# Substitutions in a nanobody against a Lactobacillaceae DNA repair protein

The target is a DNA repair protein from Lactobacillaceae, or possibly one domain of it. The site spans helices, strands and loops, and mixes aromatic with acidic side chains.

Target sequence: MTMISEEQIPTAQVRELMQAYFGTFLPNDAVTSAMQAFEREYPIEDAIEWLHESSENPRWQGLIVALRCGQLLPRPSRLILGQVYGSEQLGAVLARDFANLEQEQLQLLCLDTKNQVIKRQVVFQGTLNSCPAQPREIIKVALTTPTARVVIAHNHPSGDVTPSKKDVEFTKRLQLACELMGLPLLDSFIIGVNDYFSFAEQGVLNCNTDS

Starting nanobody (VHH): QVQLVESGGALVQPGGSLRLSCAASGFTFSNHFFRWYRQAPGKEREWVAAIGGRGGFKTYEDSVKGRFTISRDDARNTVYLQMNSLKPEDTAVYYCAASELRYNDDGRLVDVKEHWGQGTQVTVSS

In silico complex, binder last:
Amino acid sequence: MTMISEEQIPTAQVRELMQAYFGTFLPNDAVTSAMQAFEREYPIEDAIEWLHESSENPRWQGLIVALRCGQLLPRPSRLILGQVYGSEQLGAVLARDFANLEQEQLQLLCLDTKNQVIKRQVVFQGTLNSCPAQPREIIKVALTTPTARVVIAHNHPSGDVTPSKKDVEFTKRLQLACELMGLPLLDSFIIGVNDYFSFAEQGVLNCNTDS
Amino acid sequence: QVQLVESGGALVQPGGSLRLSCAASGFTFSNHFFRWYRQAPGKEREWVAAIGGRGGFKTYEDSVKGRFTISRDDARNTVYLQMNSLKPEDTAVYYCAASELRYNDDGRLVDVKEHWGQGTQVTVSS
Repeated sequence: MTMISEEQIPTAQVRELMQAYFGTFLPNDAVTSAMQAFEREYPIEDAIEWLHESSENPRWQGLIVALRCGQLLPRPSRLILGQVYGSEQLGAVLARDFANLEQEQLQLLCLDTKNQVIKRQVVFQGTLNSCPAQPREIIKVALTTPTARVVIAHNHPSGDVTPSKKDVEFTKRLQLACELMGLPLLDSFIIGVNDYFSFAEQGVLNCNTDS
Repeated sequence: QVQLVESGGALVQPGGSLRLSCAASGFTFSNHFFRWYRQAPGKEREWVAAIGGRGGFKTYEDSVKGRFTISRDDARNTVYLQMNSLKPEDTAVYYCAASELRYNDDGRLVDVKEHWGQGTQVTVSS
């Protein structure tokens, strides 16, 4: 029986790399126990938390410092600095990028005339239902760069990517506001666990576009 | 050359189940939005279900919701339609379609390449 694999979860990939790391200087029969010893104190699922702590166990200090160095290295976010051309391409990258987020957040992507992502920013943290986003806050950020088009994306931690009535109302209000300001809303995404909903794919955007 | 080949169509009694397959070749499978359509005799082709690219949202026509499930296996380049609780009105030729969706210069998402299979016959009859 073949099922959709959970191998897309970044923590599994991190464990594989760390086991390879231990394998560079430990015998194969010691790699698993070293990884288990590390994870008892530094669970990979909680890395966001312990990488920012002020102190670390001296046994693992060298590894923790190396992981912090990795956070500071330039990471080419293909989507943040890359060209957007299709909803499947963008949705897949967003689904991967949001997979590690513990809280709901709304992100804004600012695109230039060639659909290159020139800015990506978290605009709100927390559920849209409890803290209504305002189009003016999004437009304010978009106007800080030579933005031609915008994309918004937010996650549903439940995994259900079905838009709520408030999601639809907000997206349409934002679309109208952005259009008036000359910043067309290219798409709006809802991200779940390994899946996405695109408003553009589902025909919700621009049903009444003028010219 | 792009090719979509449907299979799994059969004659089945009401209440039965079938699993349709759509094997794809000649294009990058993960980039494509897939849909199942059906066409009953004397009727226009109608949409049944859709699945976005890898990780994409699944949608269903109201009359099949809860009974049909669309899925994809990117390793096998195959889309599936699991059909349960089949009714005589589900009798049709079922078609698989693949679409590449791109944002055009006007900021609209459009289907720039659409491909169809030849269809597979599903008959639900007592």

All structures and effects on binding here come from a model's assessment of the interface, and none is measured. Numbering is sequential along each chain, with no antibody scheme applied. Each mutant is made from, and compared with, the best design so far, called the parent.

## G55D

G55 in the nanobody's CDR2 grazes target N194, D195 and Y196. What happens with aspartate there?

Prediction: The effect is strongly negative, and the model cannot place the nanobody reliably. Aspartate may crowd this spot and repel target D195.

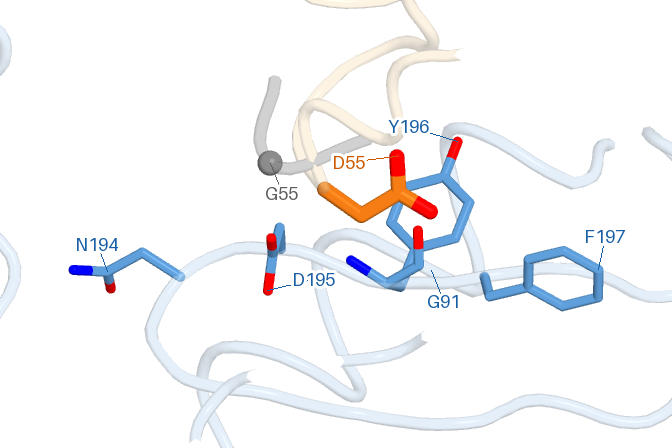
G55D is overlaid on the parent's pose, with the old residue gray, the new one orange, and target residues including N194, D195 and Y196 blue. Dashes in these pictures mark polar contacts in a single prediction; the text goes by what most predictions agree on, which may be fewer bonds.

## F57I/Y103H

F57 in CDR2 rests against target F197. Y103 in CDR3 nestles among target V84, Y85, G86, S87, L186 and D187, hydrogen bonding to D187 and, backbone to backbone, to Y85. How do smaller residues compare?

Prediction: Binding is expected to be greatly reduced, and no dependable pose emerges. Histidine may fall short of target D187, but the substitutions cannot be judged separately.

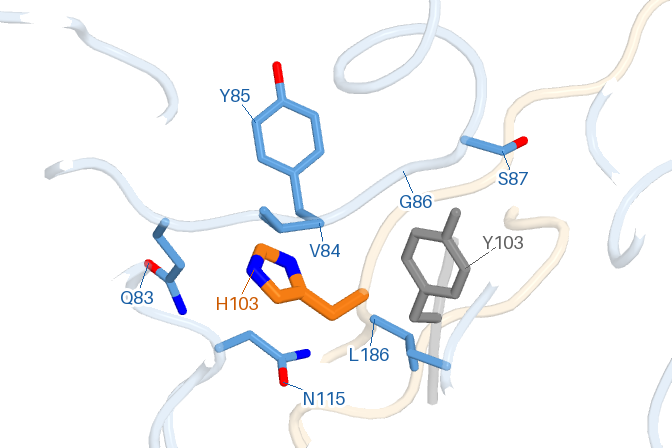
Y103H is overlaid on the parent's pose near target V84, Y85 and L186.

## F33Y/F57A

F33 in CDR1 lies against target E201, and F57 against target F197. What follows from adding a hydroxyl to one and removing the other's ring?

Prediction: The pair is predicted to be advantageous and becomes the parent. Both contacts persist, A57 forms a backbone hydrogen bond with target Y196, and binder T59 bonds to target Q202. Alanine may let CDR2 approach the target strand more closely, though either substitution could be responsible.

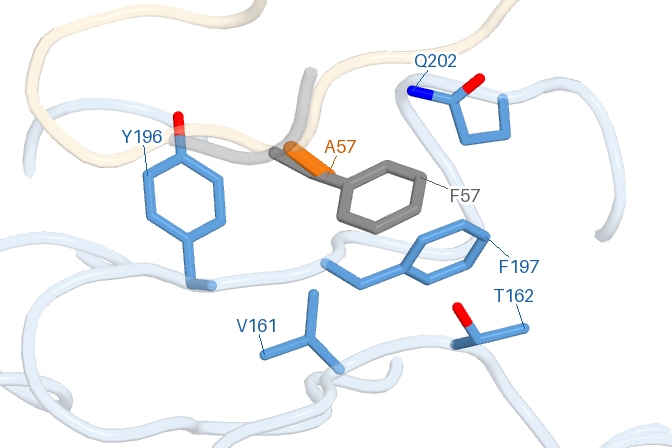
F57A is shown with target Y196, F197 and Q202.

## K113Y

K113 in CDR3 makes no lasting contact with the target. Does tyrosine make a difference?

Prediction: By the model, this mutant is less likely to bind. Tyrosine also stays clear of the target, so the contacts offer no explanation.

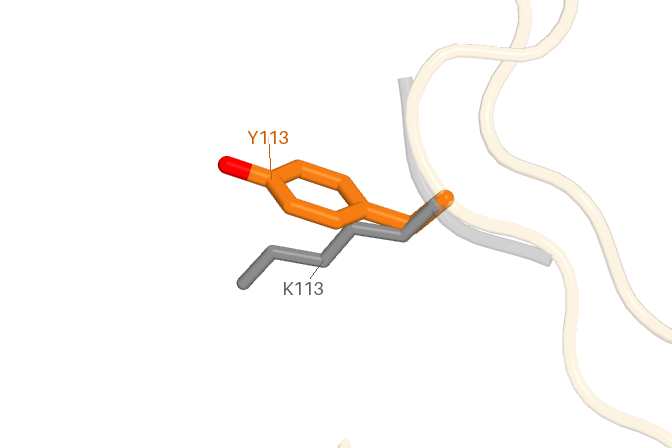
K113Y is shown with the parent overlaid on the mutant's pose and no target residue nearby.

## G56N

G56 in CDR2 brushes target Y196. How does asparagine fare?

Prediction: The computed effect is negative. N56 bonds through its backbone to target D195, but binder A57 loses its backbone bond with target Y196. Glycine may permit a loop shape that keeps those backbones aligned.

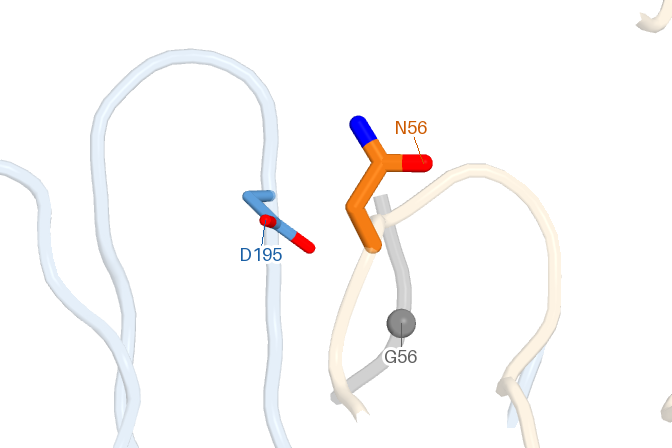
G56N appears beside target D195, with the parent overlaid on the mutant's pose.

## R102F

R102 in CDR3 leans on target Y85. What does an aromatic ring do here?

Prediction: Modelled binding is reduced. F102 still meets target Y85 and binder L101 gains a backbone bond with target S87, but the bond from binder D105's backbone to target R149 disappears. The loop probably settles less favorably.

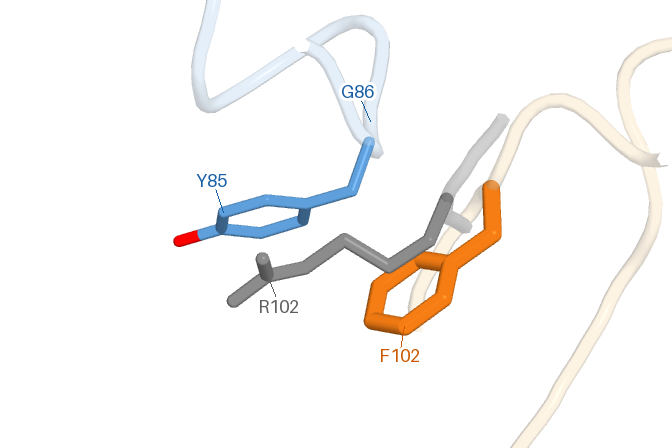
R102F appears by target Y85 and G86, with the parent overlaid on the mutant's pose.

## Y33A/G107A

Y33 contacts target E201, while G107 in CDR3 skims target R149, L185 and L186. What if both become alanine?

Prediction: The result is a predicted loss. A107 reaches target P184, but position 33 loses its contact and binder D105 its bond to target R149. The missing ring may matter, although this pair does not isolate it.

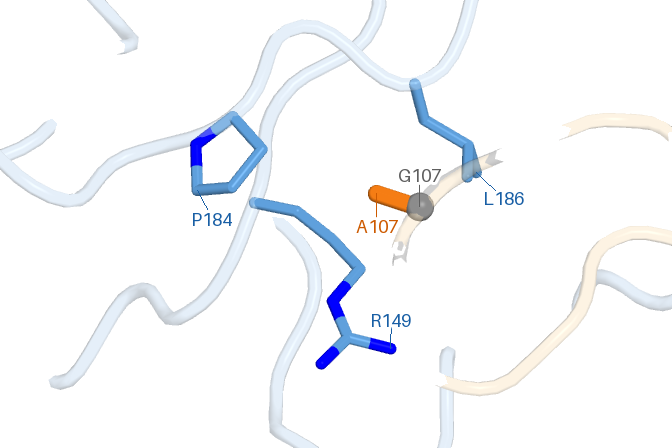
G107A is shown with target R149, P184 and L186.

## Y103W

Y103 lies between the target's V84–S87 stretch and L186, bonding to target D187. How does a larger ring fit?

Prediction: Tryptophan is predicted to be severely damaging. It keeps tyrosine's neighbors and adds target L90, but hydrogen bonds to target L186's backbone instead of D187. Extra contact apparently cannot replace a hydroxyl paired with a carboxylate.

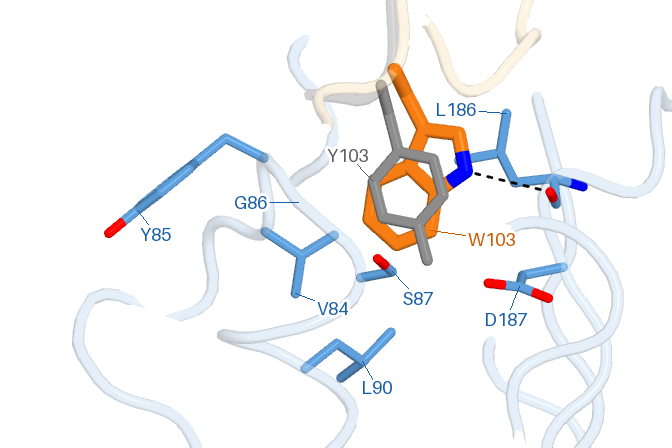
Y103W is shown among target Y85, L90, L186 and D187.

## Y103P

Besides engaging target D187, Y103 pairs its backbone with target Y85. What does proline, which lacks an amide hydrogen, do?

Prediction: The modelled effect is negative. P103 only grazes target V84, Y85 and N115, and tyrosine's hydrogen bonds are gone. The nanobody shifts, and its R102, D105 and L109 release target Y85, R149 and S87, respectively. New contacts from binder G53, A57 and L101 to target E201, Q202 and A200 may explain why proline costs less than tryptophan.

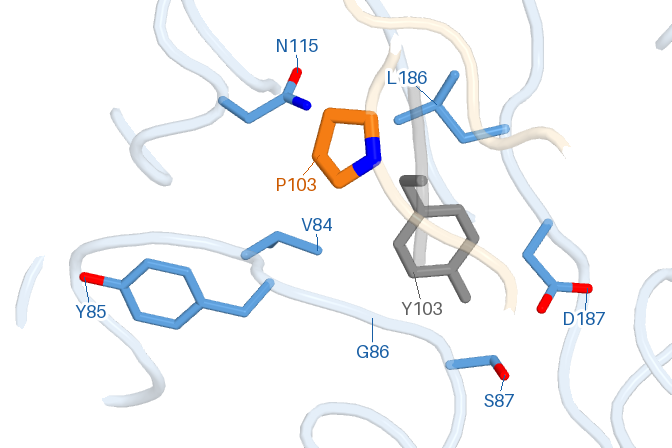
Y103P is shown near target V84, Y85, N115 and D187.

## Y33G

Y33 sits against target E201. What happens without any side chain there?

Prediction: A large predicted loss follows. The contact vanishes, as does binder D105's bond to target R149. The ring probably steadies the interface, and glycine may also loosen CDR1, which would fit the milder result of Y33A/G107A.

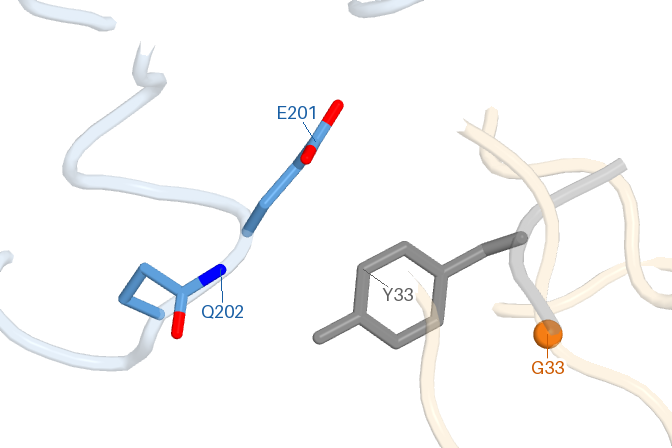
Y33G is shown with target E201 and Q202.

## G52Y/Y103Q

G52 in CDR2 lightly contacts target Y196 and E201, and Y103 bonds to target Y85 and D187. How does adding one ring while removing another turn out?

Prediction: The model finds binding far less likely and gives no trustworthy pose. Crowding at position 52 and lost packing at 103 are both plausible causes.

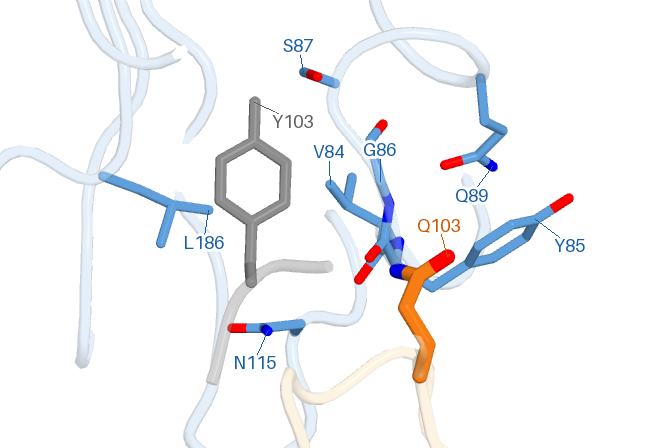
Y103Q is overlaid on the parent's pose near target Y85, S87 and L186.

## D105S

D105 in CDR3 hydrogen bonds through its backbone to target R149. What does serine change?

Prediction: Computed binding is essentially unchanged, and the parent is kept. S105 makes the same backbone bond, suggesting that the negative charge is dispensable.

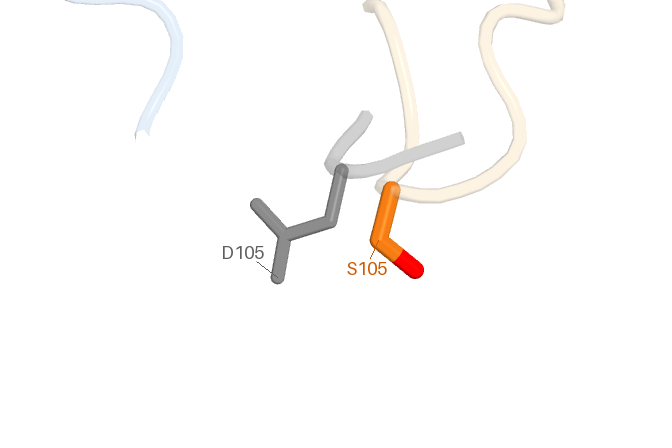
D105S is shown with the parent overlaid on the mutant's pose and no target residue close enough to draw.

## F34M

F34 in CDR1 has no persistent partner on the target. Does a flexible methionine matter?

Prediction: The computed effect is positive, and this mutant becomes the parent. M34 has no partner either, but binder N31 now meets target E88. Altered packing within the nanobody may reposition CDR1.

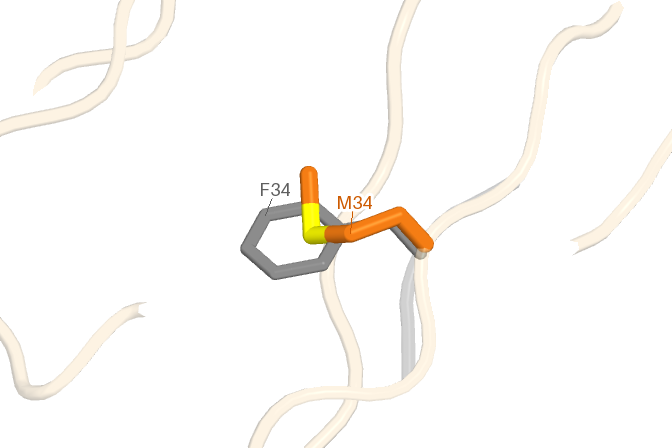
F34M is shown with no target residue nearby.

## K58A

K58 in CDR2 does not consistently reach the target. What comes of trimming it to alanine?

Prediction: Modelled binding is improved, making this the new parent. A58 stays off the target, while binder R54 gains contact with target A92. The benefit is probably indirect, through an adjustment of CDR2.

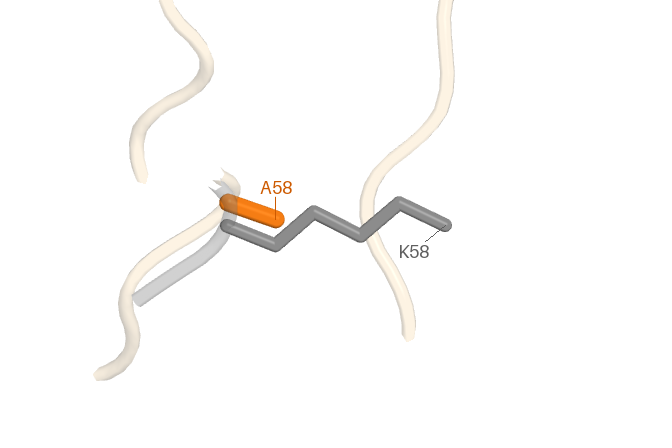
K58A is shown with no target residue in range.

## N31R/G55H

In this parent, N31 touches target E88, and G55 shares a backbone hydrogen bond with target Y196. How do larger side chains fare?

Prediction: Together they are predicted to be highly damaging. R31 adds a salt bridge to target E49, and H55 contacts target A95, N194 and Y196, adding a bond to N194's backbone. However, binder G53 loses its bond to target Y196, and binder R54 leaves target A92. Histidine may displace its neighbors, though arginine could share the blame.

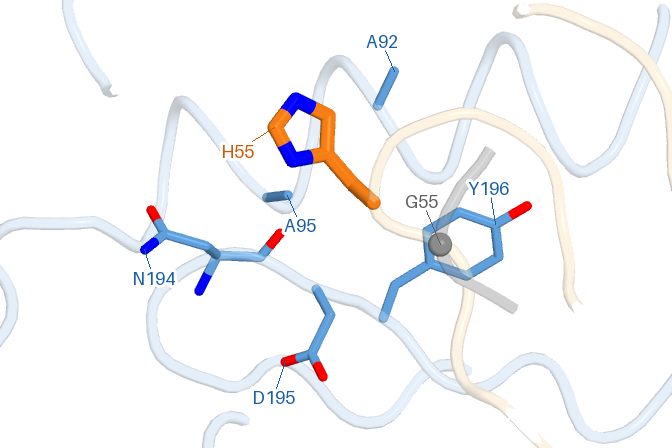
G55H is shown with target A92, A95, N194 and Y196.

## Y103W/D111N

Y103 still bonds to target Y85 and D187, whereas D111 in CDR3 has no regular target contact. What does this pair do in the present parent?

Prediction: Computed binding is sharply reduced. N111 remains unengaged, and W103 again trades the bond to target D187 for one to L186's backbone. Its earlier result alone makes tryptophan the likelier cause.

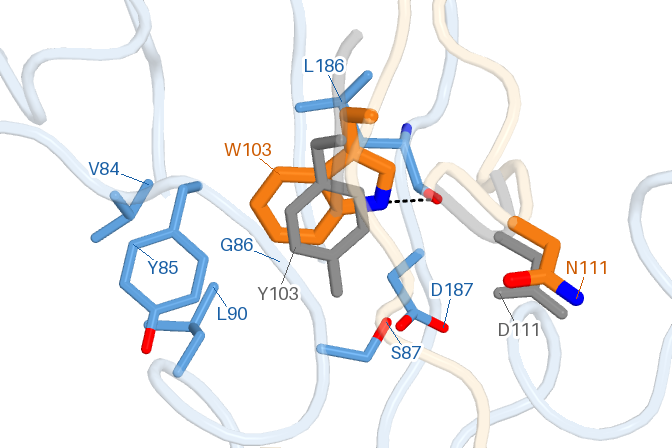
Y103W/D111N is shown with target Y85, L90, L186 and D187.

## G55A/R102L

G55 bonds to the backbone of target Y196. R102 lies on target Y85 and now forms a salt bridge with target E88. What do nonpolar replacements bring?

Prediction: They bring a large predicted loss. A55 keeps the backbone bond and presses against target Y196, while L102 retains target Y85 without the salt bridge. The pose moves, separating binder N31, G53 and R54 from target E88, Y196 and A92, respectively. The added methyl, the lost charge or both may be responsible.

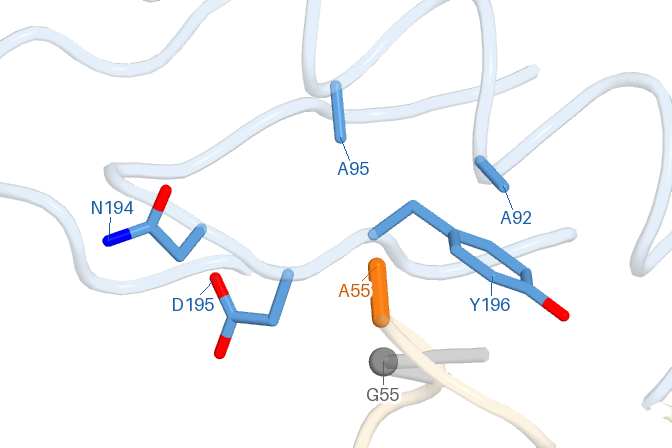
G55A is shown near target A92, D195 and Y196.

## R54N/Y103D

R54 in CDR2 rests on target E88 and A92, and Y103 bonds to target Y85 and D187. What follows from making the nanobody more negative here?

Prediction: This mutant is much less likely to bind, by the model, which finds no convincing placement. Aspartate may repel target D187, and asparagine may suit target E88 less well than arginine, but their effects are not separated.

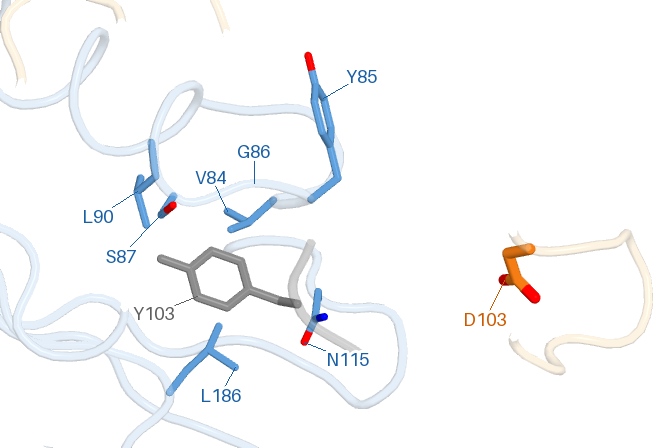
Y103D is overlaid on the parent's pose near target Y85, S87 and L186.

## F33Y/F34M/F57A/K58A

The best design carries these substitutions. Its predicted binding is greatly improved over the start, and its interface is modelled with confidence.

Final sequence: QVQLVESGGALVQPGGSLRLSCAASGFTFSNHYMRWYRQAPGKEREWVAAIGGRGGAATYEDSVKGRFTISRDDARNTVYLQMNSLKPEDTAVYYCAASELRYNDDGRLVDVKEHWGQGTQVTVSS

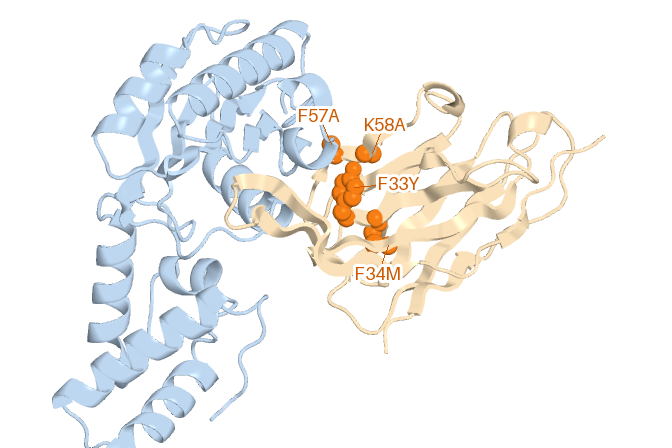
The whole complex shows the target in pale blue and the nanobody in pale orange, with side chains that differ from the start as orange spheres.

In CDR3, the predictions favor tyrosine at 103, with its ring along target V84–S87 and its hydroxyl reaching D187. Every mutant replacing it ranks lower. They also favor arginine at 102, beside target Y85 and E88. Binder L109 adds packing against target S87, A200 and E201, while position 105 binds through its backbone and tolerates serine.

In CDR2, the model prefers small residues where the backbone meets target Y196, namely glycine at 55 and 56 and, tested together with tyrosine at 33, alanine at 57. Binder R54 and T59 flank this stretch, engaging target E88 and Q202. CDR1 does best with an aromatic ring at 33 against target E201. Methionine at 34 and alanine at 58 appear to help indirectly.

The predictions argue against crowding the CDR2 glycines, placing acidic side chains near target D187 or D195, and accepting new contacts at the cost of existing hydrogen bonds.